# Interface mutations in a minibinder against a Virgibacillus DUF5082 protein

A tryptophan near the N terminus is the most distinctive residue of this site on the target, a DUF5082 domain-containing protein from Virgibacillus. Its indole ring lies at one end of a helical surface that runs through leucines, serines and a glycine to an arginine.

Target sequence: MSILLWISIQILSLQGSVHLLEQRIEERKKDLARLQQTATKLTACKSDFVDKKSLCMQPELGTTTWHGELATAFDNFRKEQLHVSYMAIPNEQMSATLGELQREMKAIEEEIAGWERTVSSLQTNIDALFEQKREELTKG

Starting minibinder, 64 residues: SFSEKEAKQFIENAEIFLEAAKGKPKLLRKYLKLLEKMLDEVDGNDPEMIKALKEVIRKIKEEL

Here is the predicted structure of the unmutated complex.
């Protein structure tokens, strides 16, 4: 009599655990999908920044456009300061943000995998408890 | 009869539930009340079950 009550409470507890973990897995999978989409958009933005790097060095300065001491000083400023500052956006800031995003996605993947392993183990235990309950009911 | 092996398994399963129910005090209190009723219904004939129930009840109260 008390053994059947014990088995039933165990089954209810484990079924509750599975339900709660499956809800967490589903919520976390949605988080992962949002981060994957953000990472895709950021990668495209970074490529666009890199593709447009030559605009910082236009128009070209020379004998047919603008030349002289002031034009040379501007061109040196453009090369040394403006272009360098422009490329820091994709190479440093966007790359660092993308790296942080990728680390967070990996952590979420590991969290989901751990919960999935636990759910699988709990379902095996639930099956064993149902079999034990069936055996107790047929004793007599 | 309630073996030491069965008591250990019960405690391990309860620890998994407590981790899964973290941050859900309403659910933890419901589980606590169920176990307390079971403890009241268990006669002194099953010391391993009584011990295991008391241990799990203690762990739940620590989480609350």
């Amino acid at each position: 009599m008390s053994i059947l009550l014990w088995i039933s409470i165990q089954i209810l507890s484990l079924q509750g655990s599975v339900h709660l973990l499956e809800q967490r897995i589903e919520e976390r999978k949605k988080d992962l999908a949002r981060l994957q989409q953000t990472a895709t958009k950021l990668t495209a933005c970074k490529s666009d920044f890199v593709d447009k790097k030559s605009l910082c060095m236009q128009p070209e300065l020379g004998t047919t456009t603008w030349h002289g001491e002031l034009a040379t000083a501007f061109d040196n400023f453009r090369k040394e300061q403006l272009h360098v500052s422009y490329m820091a956006i994709p190479n440093e800031q966007m790359s660092a943000t993308l790296g942080e995003l990728q680390r967070e996605m990996k952590a979420i993947e590991e969290e989901i995998a751990g919960w999935e392993r636990t759910v699988s183990s709990l379902q095996t235990n639930i099956d064993a408890l149902f079999e034990q309950k069936r055996e107790e009911l047929t004793k007599g | 009869s309630f073996s030491e092996k069965e008591a250990k398994q019960f405690i391990e399963n309860a620890e998994i539930f407590l981790e899964a129910a973290k941050g859900k005090p309403k659910l933890l209190r419901k589980y606590l009340k169920l176990l307390e009723k079971m403890l009241d219904e268990v006669d002194g004939n099953d010391p391993e079950m009584i011990k295991a129930l008391k241990e799990v009840i203690r762990k739940i109260k620590e989480e609350l």

All structures and binding effects here are computed, and none has been tested experimentally.

In the starting model, binder Phe2, Glu6, Phe10, Met38 and Met49 gather around target Trp6. Binder Phe17 lies across target Gly16, Ser17 and Leu20, and the backbone of binder Ala20 hydrogen-bonds to target Arg24. Each design is compared with the parent sequence, meaning the best design at that point.

## N13S+Y31Q

Once N13S+Y31Q is in the sequence, predicted affinity is lower. In the parent, binder Asn13 on helix 1 rests against target Leu14, while binder Tyr31 on helix 2 touches and hydrogen-bonds to target Ser13. Both replacements are smaller and may cover the target less well, but the variant has no reliable pose to confirm this. The parent is retained.

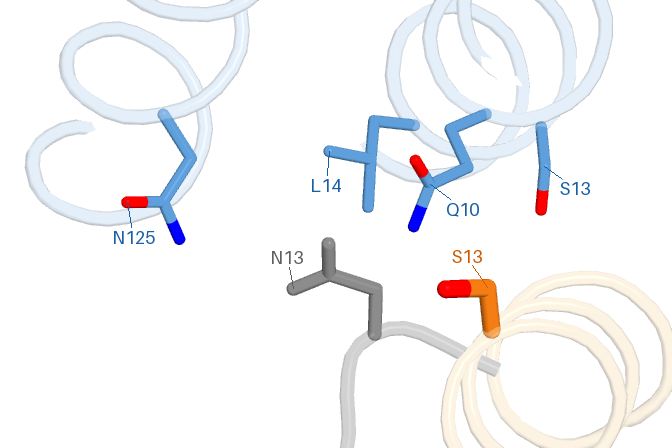
N13S, with the old side chain in gray, the new one in orange, and target Gln10, Ser13, Leu14 and Asn125 in blue. Only one of the repeated predictions is pictured each time, with dashes for its possible hydrogen bonds; the discussion ignores those that don't recur across predictions.

## F2Y+A20R

The F2Y+A20R substitutions reduce modelled affinity for the target. Binder Phe2, in a loop, originally contacts target Trp6, and binder Ala20 on helix 1 sits against target Leu20 and Leu21. The variant cannot be placed with confidence. A long cationic side chain may fit poorly beside these leucines and target Arg24, although the added hydroxyl at binder position 2 could also matter. Neither mutation is kept.

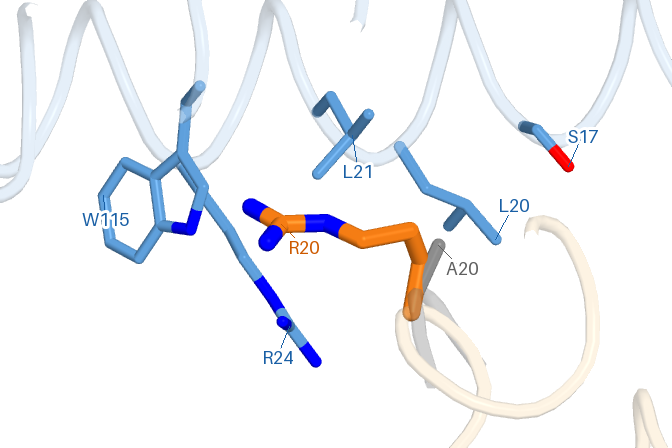
A20R laid onto the parent pose, near target Leu20, Leu21 and Arg24.

## F2K

Assessed for binding, the F2K variant is predicted to bind less strongly than the parent sequence. No dependable pose emerges, but lysine presumably cannot replace the aromatic packing of binder Phe2 against target Trp6. Phenylalanine stays.

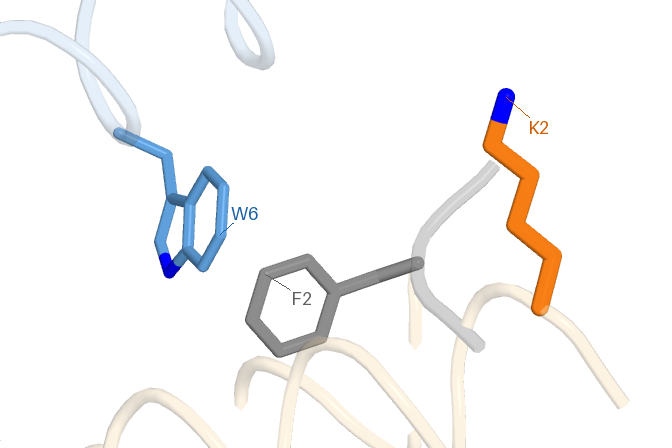
F2K superimposed on the parent pose beside target Trp6.

## Y31L+L34F

For Y31L+L34F, the affinity prediction points down. Leucine lacks the hydroxyl that binder Tyr31 offers target Ser13, and phenylalanine adds a rigid ring where binder Leu34, also on helix 2, meets target Ile9. Either could be responsible, and the variant's binding mode is uncertain. Both are discarded.

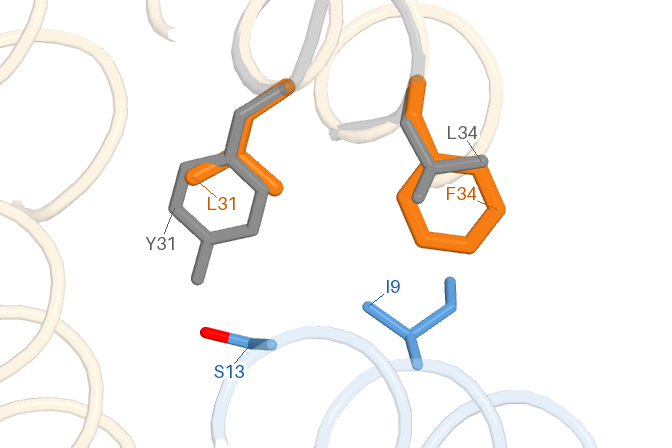
Y31L+L34F overlaid on the parent pose, with target Ile9 and Ser13.

## F10I+M38Y

With F10I+M38Y, the binder is expected to hold the target less firmly. In the parent, binder Phe10 on helix 1 contacts target Trp6 and Gln10, and binder Met38 on helix 2 contacts target Leu5, Trp6 and Ile9. Removing one ring and adding another may disturb the fit around the indole, but the new contacts are unresolved. The parent stands.

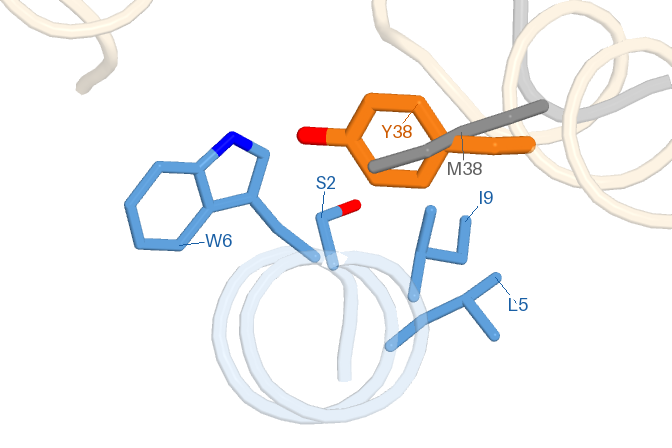
M38Y with target Ser2, Leu5, Trp6 and Ile9.

## A20D

Judged against the parent sequence, A20D confers diminished predicted binding. The model finds no convincing placement. Aspartate would put a carboxylate against target Leu20 and Leu21, and the cost of desolvating it probably outweighs any attraction to target Arg24. Together with the arginine variant, this suggests that binder position 20 tolerates charge or added bulk poorly. Alanine is retained.

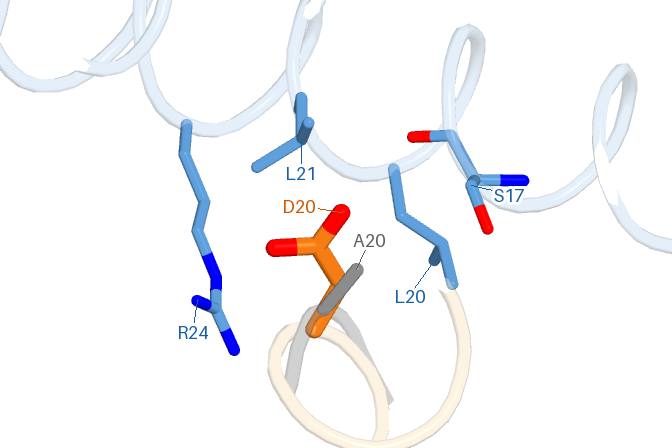
A20D laid onto the parent pose, among target Ser17, Leu20, Leu21 and Arg24.

## E6D+L27A

Once E6D+L27A is introduced, predicted affinity is much higher. Both side chains become shorter: binder Asp6 on helix 1 only grazes target Trp6, and binder Ala27 on helix 2 hardly reaches target Leu20. Elsewhere, binder Lys24 gains a hydrogen bond to target Gln23, and binder Met38 and Met49 reach target Met1, although Met38 leaves target Leu5.

Less bulk may let the helices settle more favorably, but the two mutations cannot be credited separately. This design becomes the parent sequence.

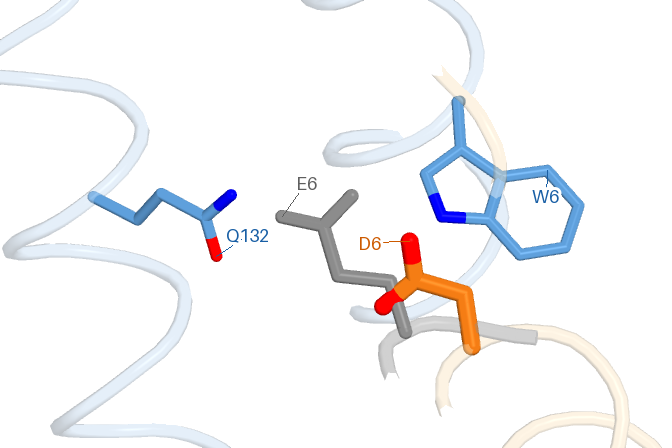
E6D with target Trp6 and Gln132.

## N13L+M49V

The N13L+M49V substitutions sharply reduce computed affinity. Binder Asn13 loses its polar amide beside target Leu14. On helix 3, a short, branched valine may fail to reach target Met1 and Trp6 as binder Met49 does. Without a trustworthy pose the cause remains open, and the pair is dropped.

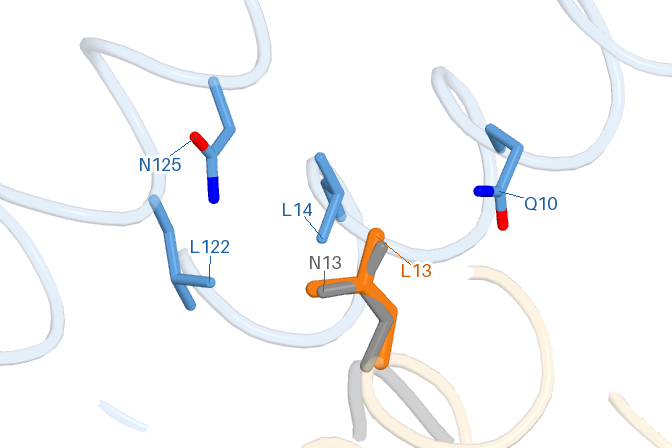
N13L with target Gln10, Leu14, Leu122 and Asn125.

## I16A+M38A

The I16A+M38A variant is predicted to bind far less strongly than the parent sequence. The mutations truncate binder Ile16, which reaches from helix 1 to target Leu122, and binder Met38, which touches target Met1, Trp6 and Ile9. Hydrophobic surface is thus removed in separate regions, and no well-defined complex results. The parent is unchanged.

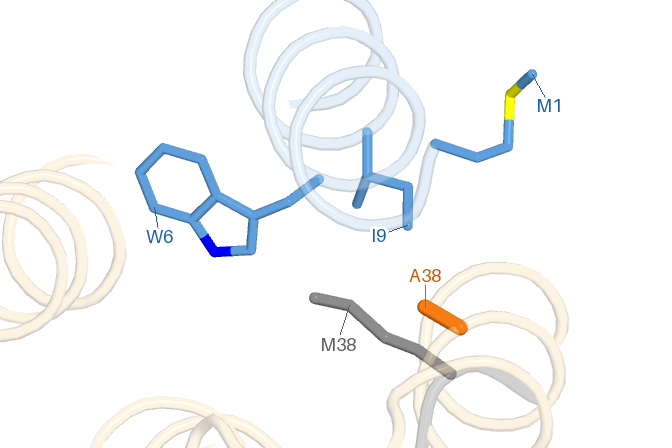
M38A in the I16A+M38A design, with target Met1, Trp6 and Ile9.

## M38A

For M38A alone, the affinity prediction points up. Binder Ala38 keeps target Ile9 but gives up Met1 and Trp6, and binder Leu34 shifts from target Ile9 to Leu12. Binder Lys24 and Met49 lose contact with target Leu20 and Met1, respectively. An improvement despite these losses suggests relief of crowding.

The comparison also implicates I16A in the preceding decline, plausibly through lost packing against target Leu122. M38A is carried forward.

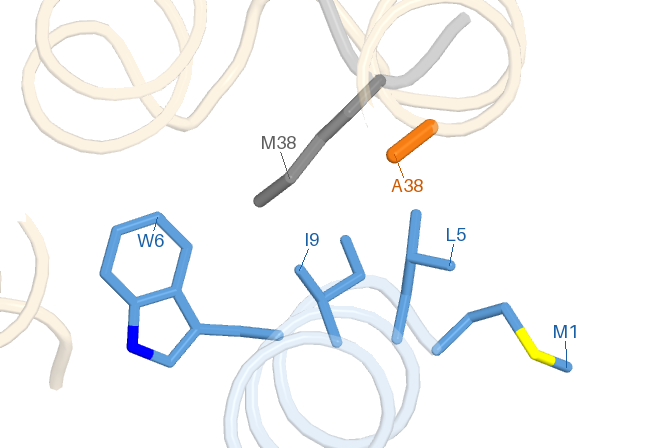
M38A with target Met1, Leu5, Trp6 and Ile9.

## E12K+M49K

With E12K+M49K, the binder is expected to hold the target more firmly. Binder Met49 contacts target Leu5 and Trp6 in the parent, whereas Lys49 contacts only Trp6, now joined by binder Leu53. Binder Leu34 regains target Ile9 as Ala38 withdraws from it, and binder Tyr31 loses its hydrogen bond to target Ser13.

Lysine can lay its methylenes against an indole and may add a cation–π interaction. Binder position 12, on helix 1, makes no persistent target contact before or after, but its charge reversal could still contribute. Both mutations enter the parent sequence.

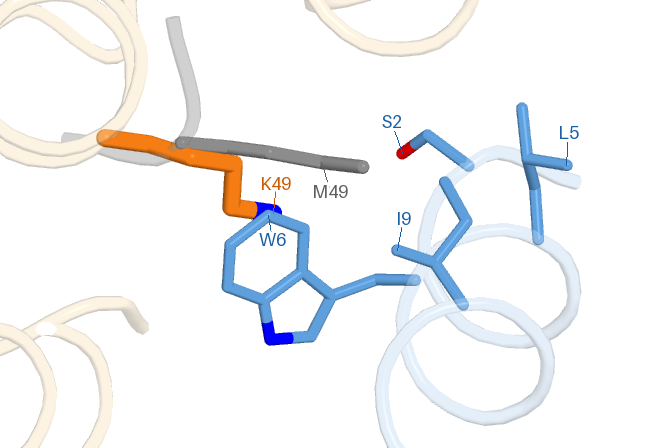
M49K with target Ser2, Leu5, Trp6 and Ile9.

## A27L+A38L

Relative to the parent sequence, A27L+A38L confers greatly diminished modelled binding. Binder Leu27 touches target Leu20, as alanine now does, and binder Leu38 extends to target Leu5, Trp6 and Ile9. However, binder Phe17 loses target Leu20, and the hydrogen bonds from binder Lys22 and Lys24 to target Arg24 and Gln23 disappear. A new backbone bond from binder Glu19 to target Arg24 apparently does not compensate. The added bulk may displace the binder, and both alanines stay.

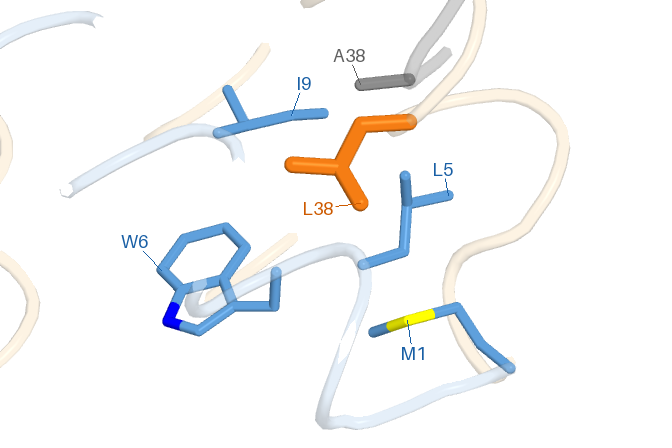
A38L with target Met1, Leu5, Trp6 and Ile9.

## L34W+K49S

Once L34W+K49S is present, predicted affinity is much lower. Binder Trp34 meets the same target residues as leucine, Ile9 and Leu12, while binder Ser49 touches target Met1 instead of Trp6. Hydrogen bonds appear from the binder's Phe17 backbone to target Ser17 and from its Tyr31 to target Ser13. Reduced coverage of target Trp6 or excess bulk at binder position 34 may outweigh them. The design is set aside.

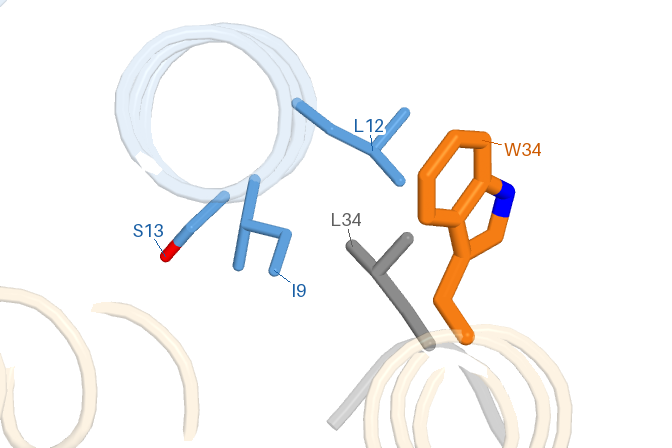
L34W with target Ile9, Leu12 and Ser13.

## L53R

The L53R substitution greatly reduces computed affinity. Binder Arg53 on helix 3 still contacts target Trp6, and binder Tyr31 recovers its hydrogen bond to target Ser13, but binder Ala27 loses target Leu20. These modest changes do not explain so large a decline. One possibility is that a charge is costly at this hydrophobic position near binder Lys49. Leucine is kept.

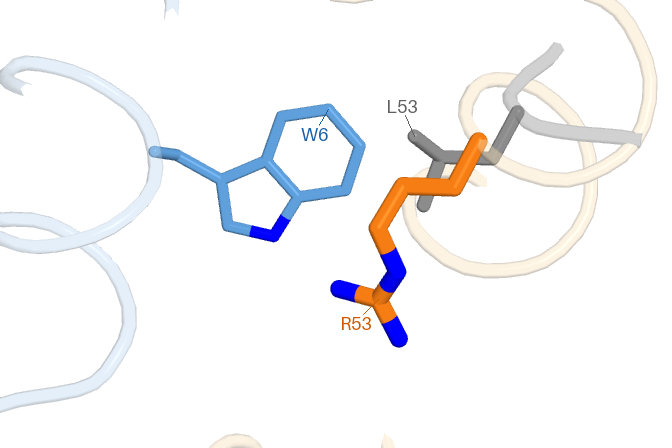
L53R beside target Trp6.

## K24W+L53W

Assessed against the parent sequence, the K24W+L53W variant is predicted to bind far more weakly. Binder Lys24, in a loop, hydrogen-bonds to target Gln23 while lying near the like charge of target Arg24. Tryptophan removes both the repulsion and the bonding amine, and binder Trp53 may crowd target Trp6. The pose is too uncertain to separate these effects, and neither mutation is adopted.

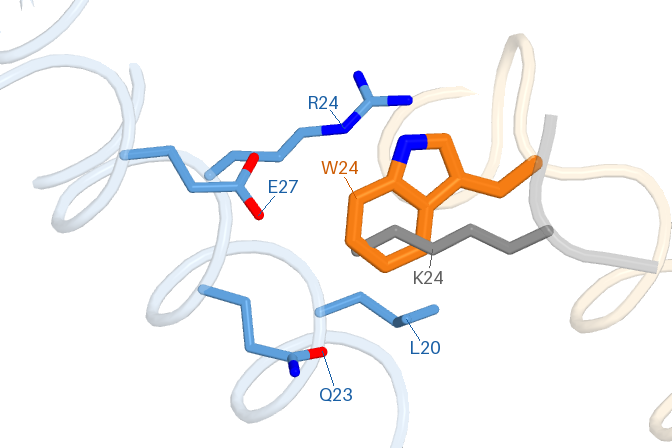
K24W with target Leu20, Gln23, Arg24 and Glu27.

## A20P+K49M

For A20P+K49M, the affinity prediction points steeply down. Binder Met49 maintains contact with target Trp6. Binder Pro20 still meets target Leu20 and Leu21 but loses the backbone hydrogen bond to target Arg24, and the bonds made by binder Lys22 and Lys24 also vanish. Binder Phe10 gains target Ile9, and binder Phe17 trades packing for a backbone bond at target Ser17. Proline may distort the end of helix 1, although the reversion to methionine could share responsibility. The parent is retained.

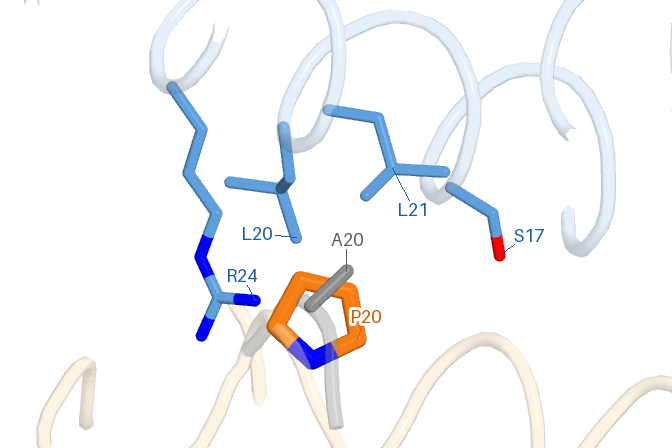
A20P with target Ser17, Leu20, Leu21 and Arg24.

## A27W+L34M

With A27W+L34M, the binder is expected to grip the target less firmly. Binder Met34 preserves the contacts with target Ile9 and Leu12, and binder Trp27 spreads beyond target Leu20 to Gly16 and His19. Binder Phe17 loses target Ser17, while binder Lys24 leaves both target Gln23 and the repulsive Arg24. The larger ring may gain its contacts at its neighbors' expense. Neither mutation is carried forward.

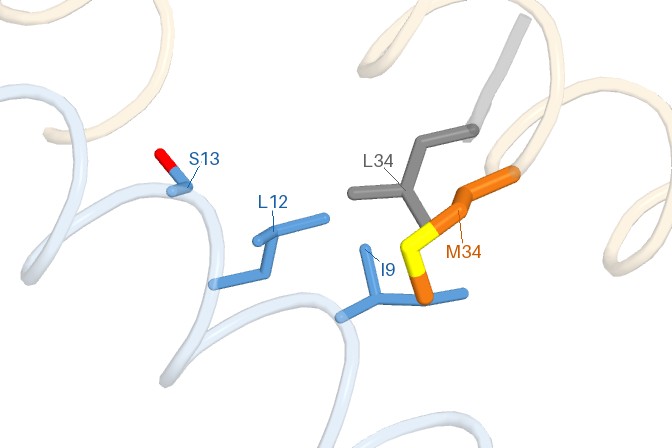
L34M with target Ile9, Leu12 and Ser13.

## K24E+Y31Q

Judged against the parent sequence, K24E+Y31Q confers much weaker predicted binding. Glutamate could in principle pair with target Arg24, but binder Glu24 instead lies against target Leu20 and forfeits the bond to target Gln23. Binder Gln31 keeps contact with target Ser13 and adds a hydrogen bond, yet binder Phe17 loses target Gly16 and Ser17. The lysine's bond, the tyrosine's ring or both may help seat the binder. The pair is rejected.

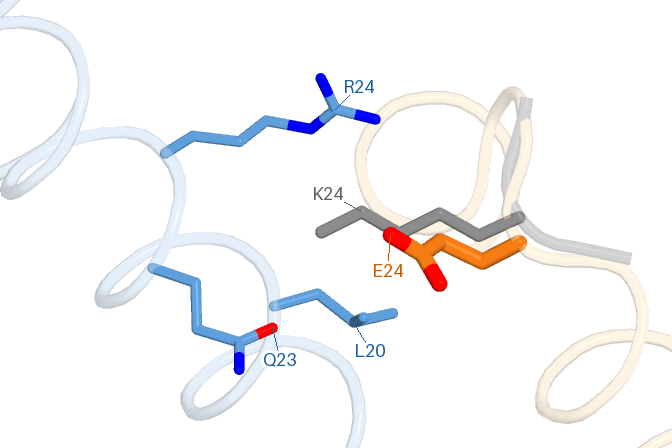
K24E with target Leu20, Gln23 and Arg24.

## E6D+E12K+L27A+M38A+M49K

The best design combines these mutations. It has a confidently modelled interface and is predicted to bind far more strongly than the starting minibinder.

Final sequence: SFSEKDAKQFIKNAEIFLEAAKGKPKALRKYLKLLEKALDEVDGNDPEKIKALKEVIRKIKEEL

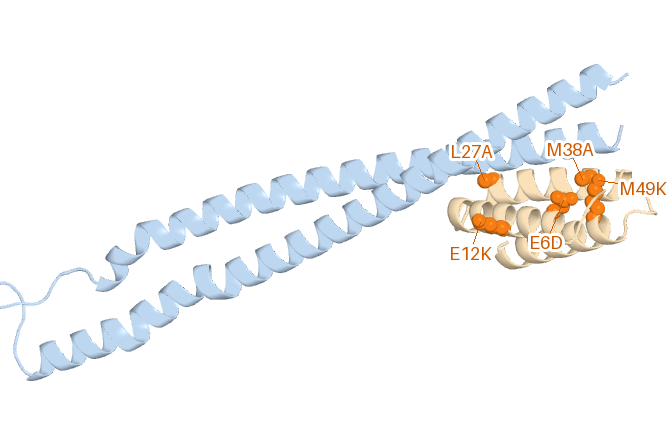
The final complex, with the target in pale blue, the binder in pale orange and side chains that differ from the start as orange spheres.

## What the predictions favor

Around target Trp6, the predictions favor aromatic binder residues at Phe2 and Phe10, a long Lys49 and an aliphatic Leu53. In the middle of the site, binder Leu34 covers target Ile9 and Leu12, binder Tyr31 and Asn13 meet target Ser13 and Leu14, and binder Phe17 lays its ring over target Gly16, Ser17 and Leu20. The hydrophobic binder Ile16 extends the interface to target Thr118 and Leu122. At the far end, the backbones of binder Ala20 and Lys22 bond to target Arg24, and binder Lys24 bonds to target Gln23.

Small side chains are favored at binder positions 20, 27 and 38. The models disfavor lysine at position 2, aspartate at 20, arginine at 53 and truncation of Ile16. These effects and the benefit of Ala38 are isolated by single-residue comparisons, whereas the other preferences rest on paired mutations or contacts alone. Added bulk and extra hydrogen bonds to the target serines do not reliably improve predicted binding, and the favored design keeps target Trp6 covered while preserving the bonds to target Gln23 and Arg24.